The target is 8-oxo-dGTP diphosphatase from Rhodobacterales.

Target sequence: MNFRGAKIILFLGDDLLILRRDHTEGIPWPGYLDFPGGAREPGETGMECALRETIEEVGLDLGPEALSWELFYDGLWYFAAHLPASRVDDVVWGGEGEGWMMMSPEEFIAREDAIPHFRSVLRDYMDARDAR

Starting minibinder sequence: MIVEVRAGDEVLEVERPAISGNLNYELSFDGITVEISSADEEEATEEDYELARRIAREAMRAARELLRRR

The predicted pose of the binder on its target:
């Protein structure tokens, strides 16, 4: 499947690891709250893209077995992963963008400065998980 | 529009003229994959994607329920 990039809904405990995008003019969604992830590189699957970007951006080395939910929507792959809260201590900020933070999923869904379709994707994942 | 549901080596495929735009939507959870595709010259509208989203969620729910009974 041809795709533009991948994102990961990454829980460390009950909260999400969220990035702040650069305020650089001309990029998509400048200054918005974002999921870890980014553009595909040649030859990558969506899963490989999400895992690579997670290492690059926040220093967490996930295996493909950590990913449990997959969505392809409008050119992007989305995955979900759940790690223990203690993994916050393992985060190494990669320096791309304006930083990272922990945020409850309910807060992210409510934030007007979160990328709007990511709010919808997160809501869909939470609904699917809760129906499990 | 083509709706395909895959679980293990079982596959169900349904074709209906419900979405008019070009889209691809795929959802995988608990070993079940639901793929919705529609080919057209025009890009899918937001309404087309919302319909695809709803169909995929209902298909996933139904498939998970049936597999739980095994």
């Amino acid at each position: 499947m041809n795709f533009r990039g991948a994102k990961i809904i990454l829980f460390l405990g009950d909260d999400l690891l969220i990035l702040r995008r650069d305020h650089t003019e001309g990029i998509p969604w400048p200054g918005y709250l974002d999921f870890p992830g980014g553009a595909r590189e040649p030859g990558e699957t969506g899963m490989e893209c999400a895992l690579r970007e997670t290492i690059e951006e926040v220093g967490l080395d996930l295996g493909p077995e950590a990913l449990s939910w997959e969505l392809f929507y409008d050119g992007l792959w989305y995955f979900a992963a759940h790690l223990p809260a203690s993994r916050v201590d393992d985060v190494v900020w990669g320096g791309e963008g304006e930083g990272w933070m922990m945020m409850s999923p309910e807060e992210f869904i409510a934030r007007e400065d979160a990328i709007p379709h990511f709010r919808s994707v997160l809501r869909d994942y939470m609904d699917a998980r809760d129906a499990r | 529009m083509i709706v395909e549901v895959r679980a293990g080596d079982e596959v169900l495929e349904v074709e209906r003229p419900a979405i008019s735009g070009n889209l691809n939507y795929e959802l995988s959870f608990d070993g079940i994959t639901v793929e919705i595709s529609s080919a057209d010259e025009e890009e899918a509208t937001e309404e087309d994607y919302e319909l695809a989203r709803r169909i995929a969620r209902e298909a996933m729910r139904a498939a998970r329920e049936l597999l739980r009974r095994r």

All structures here, and every gain, loss or neutral effect on binding, are computational estimates rather than measurements.

N24H is expected to improve binding. The asparagine, on the binder's third strand, lies against target F72; histidine keeps that contact and also reaches target M1. Its flat ring probably covers these nonpolar side chains better than a small amide does. This variant becomes the parent sequence.

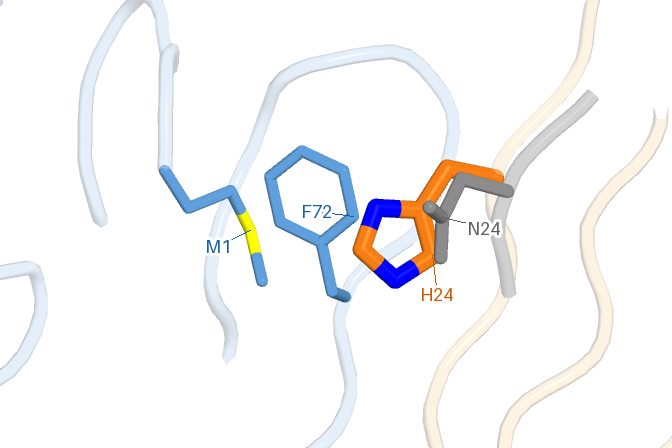
N24H beside target M1 and F72, with the old side chain gray, the new one orange and target residues blue. Throughout, dashed lines are the polar contacts of just the one model drawn; the discussion ignores those that don't recur across predictions.

The binder is next changed by E26I, and predicted binding strengthens. Position 26 keeps its backbone hydrogen bond to target F72, while isoleucine adds packing against target M1, F72 and W77. A branched hydrocarbon suits a strand and likely matches this greasy patch better than a carboxylate. The edit is carried forward.

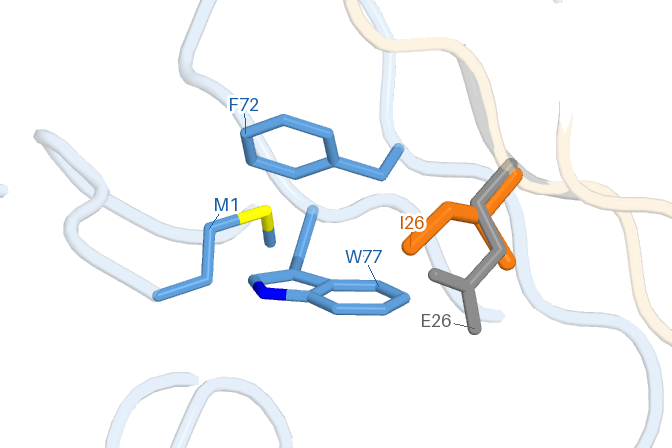
E26I with target M1, F72 and W77.

The L27G variant is predicted to bind far worse. In the parent sequence, this third-strand leucine rests on target W69; with glycine, the binder cannot be placed reliably. Losing the nonpolar contact and loosening the strand are both plausible causes. Leucine stays.

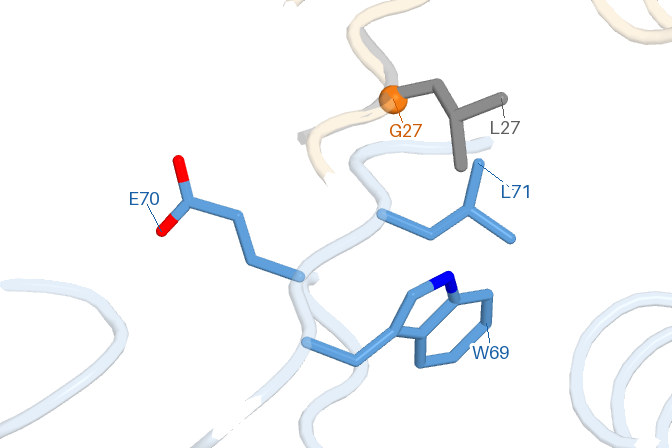
L27G with target W69, E70 and L71.

For D30S, the computed consequence is a large loss of binding. The aspartate, in the loop after the third strand, lies against target R132 and forms a salt bridge with it. Neutral serine makes no lasting target contact, which suggests that the charge pair matters. The edit is dropped.

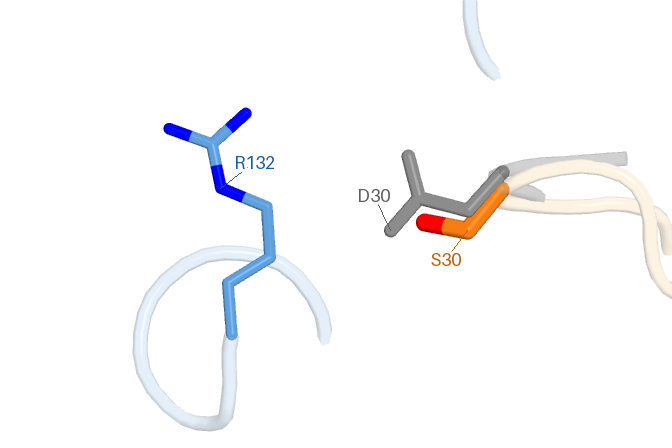
D30S with target R132.

With L27Y, the modelled binder falls far short of the parent sequence. Leucine's contact with target W69 gives way to a complex too uncertain to interpret. Since glycine also fails, the site seems to need a nonpolar side chain of moderate size, and leucine is retained.

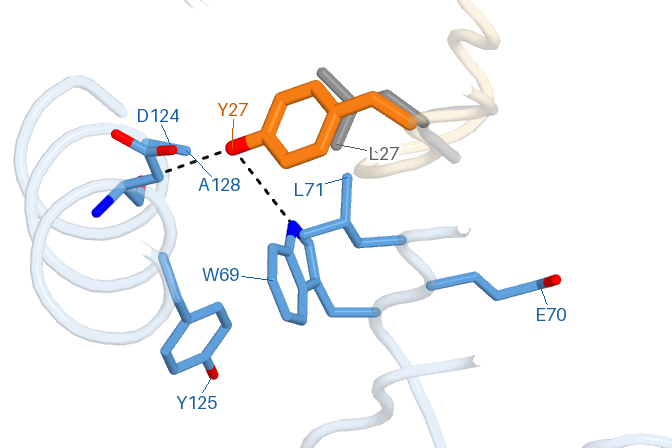
L27Y with target W69, E70, L71, D124, Y125 and A128.

S28K is expected to leave binding about as it is. Serine, on the third strand, touches target E70 and shares a backbone hydrogen bond with it. Lysine preserves both and adds a salt bridge to E70, whose value may be offset by the cost of desolvating and ordering a long side chain. The parent sequence stands.

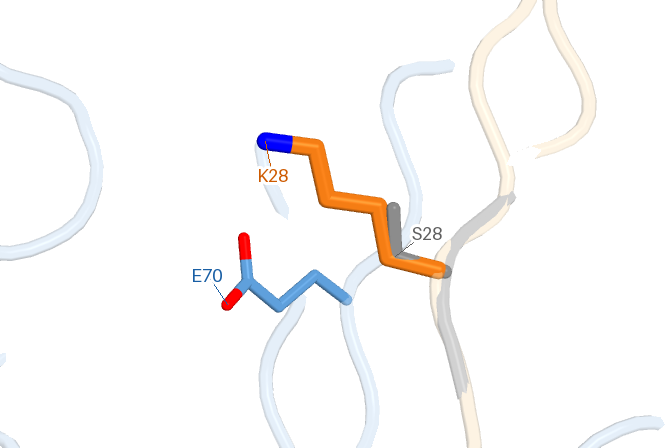
S28K with target E70.

The binder takes L27F, S28N and F29G together, and a severe impairment is predicted. The original stretch contacts target W69 and E70, with binder F29 also reaching target A128, R129 and R132. The variant has no trustworthy bound arrangement and is discarded. Disrupted strand packing is plausible, but no single edit can be blamed.

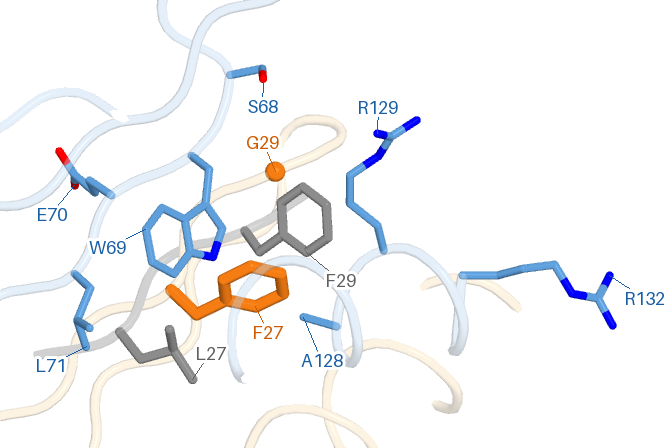
L27F and F29G with target S68, W69, E70, L71, A128, R129 and R132.

The variant combining E4T, F29W and R61A is predicted to bind about as well as the parent sequence. Tryptophan meets the same target residues as phenylalanine (W69, A128, R129 and R132), so the larger ring appears to fit without finding new partners. Binder positions 4, on the first strand, and 61, on the helix, make no persistent target contact before or after. None of these edits is kept.

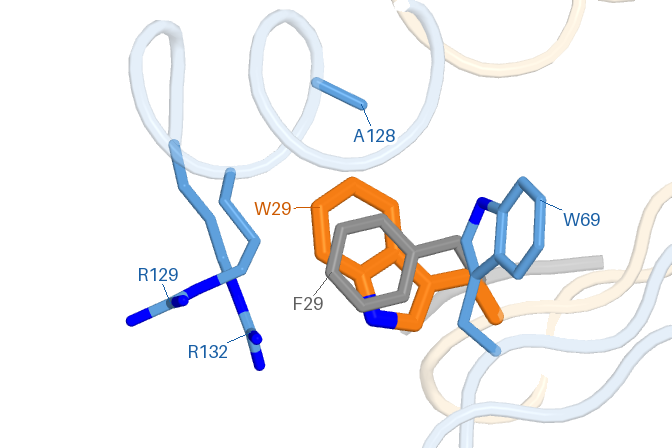
F29W with target W69, A128, R129 and R132.

I26T brings a large loss in predicted binding. Threonine retains the branched shape and the backbone hydrogen bond to target F72, but loses the packing on target M1, F72 and W77. With glutamate also inferior here, hydrophobic coverage looks like the reason isoleucine works, and it stays.

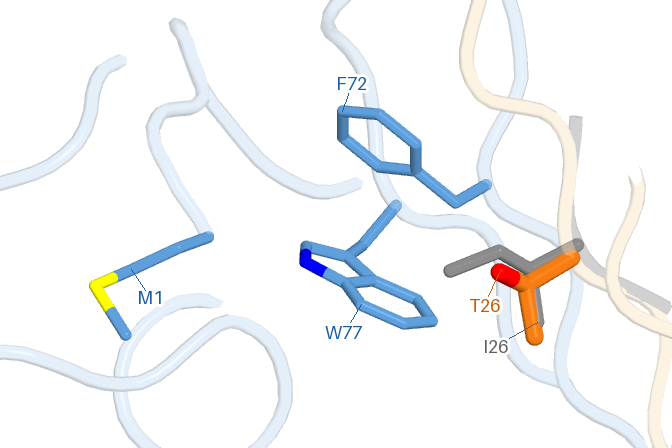
I26T with target M1, F72 and W77.

With Y49G, the modelled binder performs much like the parent sequence. The tyrosine projects from the binder's helix onto target Y73, which glycine only grazes. That ring contact apparently contributes little on balance, and the edit is not adopted.

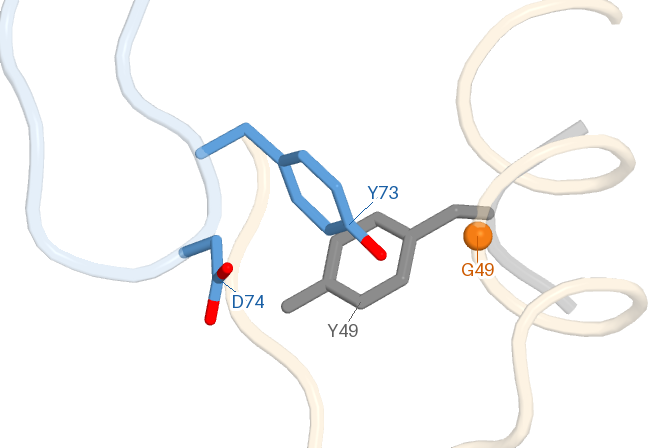
Y49G with target Y73 and D74.

S28R is expected to make little difference to binding. Like lysine, arginine keeps serine's packing and backbone hydrogen bond with target E70 and adds a salt bridge. Neither cation helps, suggesting that this position works mainly through its backbone. Serine remains.

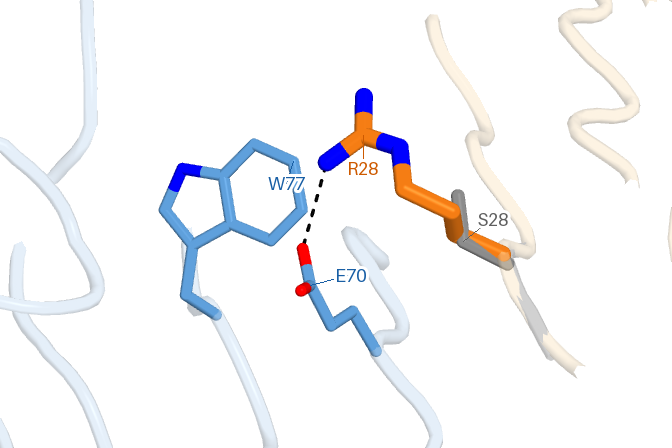
S28R with target E70 and W77.

The binder is changed by Y25L, F29S and Y49G, with no net effect on predicted binding. On the third strand, L25 takes over tyrosine's contacts with target L71 and Y73, while S29 and G49 merely brush the target. Elsewhere, binder L27 gains contact with target L71, and binder R53 packs against and hydrogen bonds to target Y73, perhaps compensating. The ring at 29 thus seems dispensable in this combination. The parent sequence is unchanged.

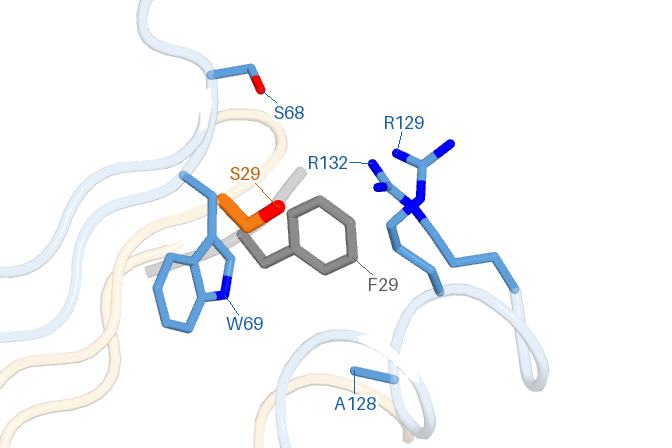
F29S with target S68, W69, A128, R129 and R132.

The R53K variant binds about as well in the predictions. The helix arginine lies against target D124 and forms a salt bridge, whereas lysine hardly reaches it. This charge pair appears much less important than the one made by binder D30. The edit is not taken up.

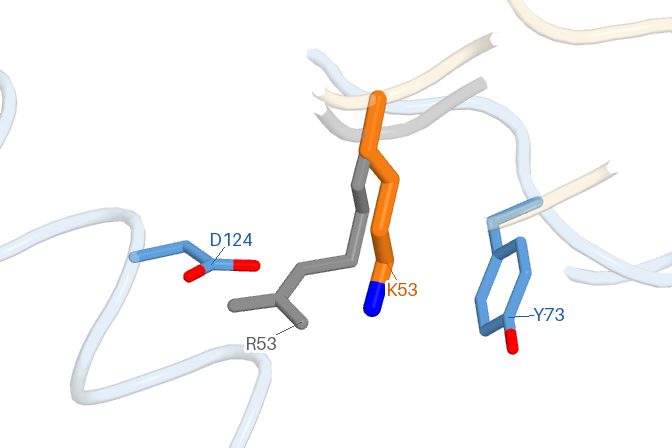
R53K with target Y73 and D124.

For D30H with Y49R, the computed consequence is a large loss of binding. Arginine at 49 still rests on target Y73, but histidine at 30 gives up the salt bridge to target R132, and binder F29 loses touch with R132 too. The earlier D30S result points to position 30 as the likely cause, although the two edits are not separated here. Both are dropped.

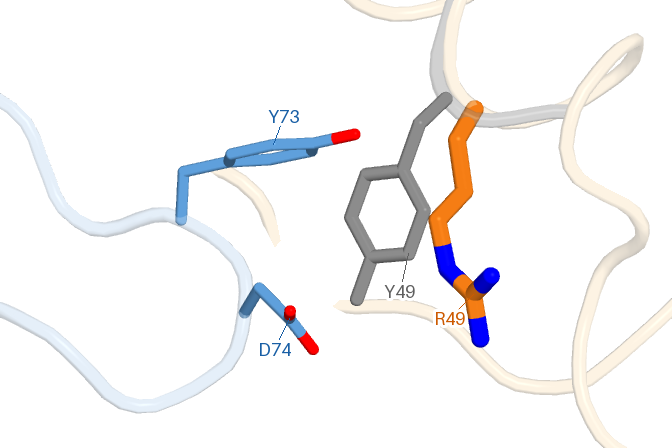
Y49R with target Y73 and D74.

With A18E, S37V and Y49W, the modelled binder outperforms the parent sequence. Tryptophan keeps tyrosine's contact with target Y73 and extends to target D74. Binder positions 18, in a loop, and 37, on the fourth strand, have no stable target contact either way. The broader ring may explain the gain, but valine could also stabilize its strand, so the credit cannot be assigned. All three edits are carried forward.

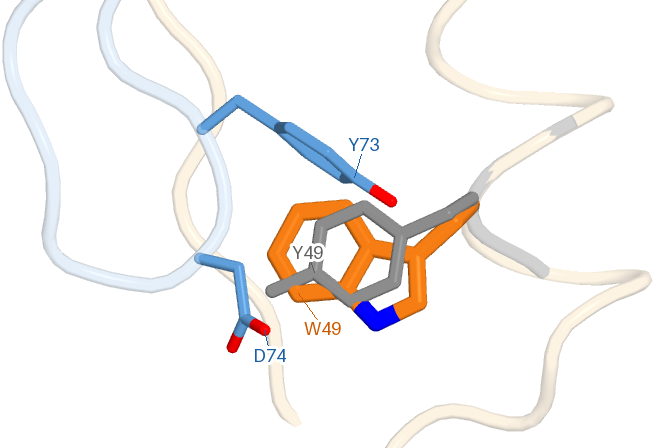
Y49W with target Y73 and D74.

Y25L together with R53M is expected to improve binding. Leucine preserves the contacts with target L71 and Y73. Methionine gives up arginine's salt bridge to target D124 but still touches that residue, and adds packing on target L71 and Y73; binder L27 also regains target L71. Strand and helix seem to close around a shared hydrophobic patch. Both edits enter the parent sequence.

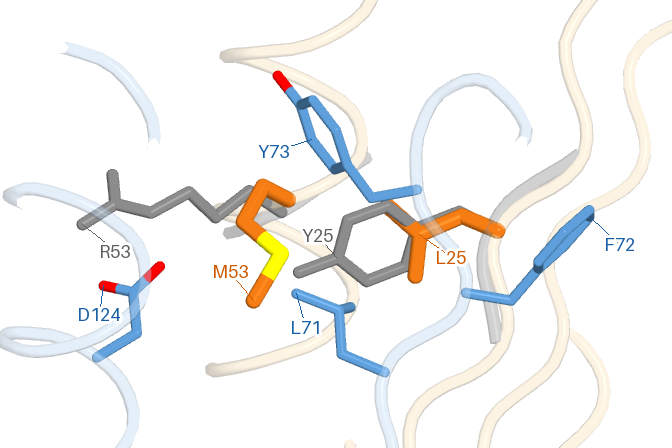
Y25L and R53M with target L71, F72, Y73 and D124.

The binder is changed by the reversion M53R, and predicted binding weakens. Arginine restores the salt bridge to target D124 and still touches target Y73, but loses target L71, while binder L25 loses its contact with Y73. This isolates a benefit from methionine alongside L25, probably because nonpolar packing is worth more here than the charge pair. Methionine stays.

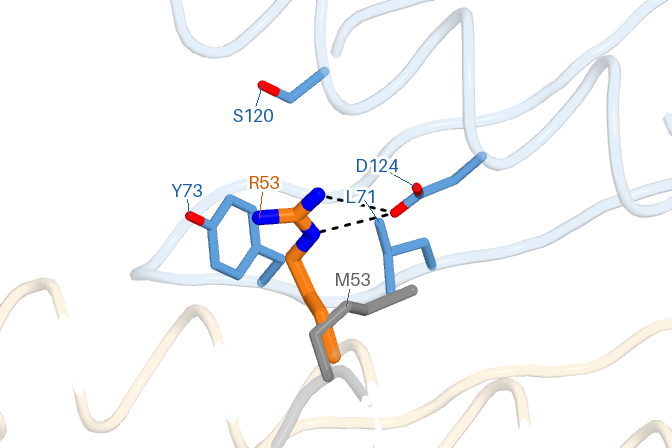
M53R with target L71, Y73, S120 and D124.

The best design carries A18E, N24H, Y25L, E26I, S37V, Y49W and R53M. It is predicted to bind far better than the starting sequence, with a confidently modelled interface.

Final sequence: MIVEVRAGDEVLEVERPEISGNLHLILSFDGITVEIVSADEEEATEEDWELAMRIAREAMRAARELLRRR

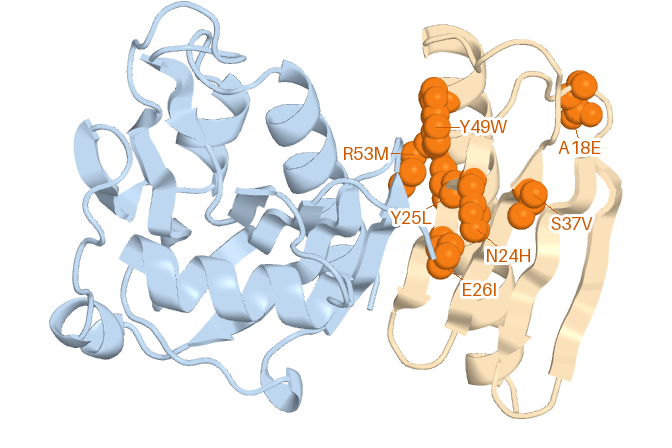
The whole final complex, with the target pale blue, the binder pale orange and side chains that differ from the start as orange spheres.

The predictions favor a binder strand that pairs with the target's backbone at E70 and F72 and covers the nonpolar surface on both sides. On one face, binder H24 and a hydrophobic I26 cover target M1 and F72, with I26 also reaching W77. On the other, binder L25 and L27 meet target W69, L71 and Y73. The helix supports that face best with methionine at 53, and possibly with a broad aromatic ring at 49. Just past the strand, binder position 30 favors an aspartate to pair with target R132. Binder F29 packs widely, yet its position accepts tryptophan or serine in the combinations tried.

The predictions give no reward for a positive charge at binder position 28. What they argue against is glycine or tyrosine at 27, a polar or charged side chain at 26, losing the negative charge at 30, and trading the nonpolar packing at 53 for a salt bridge.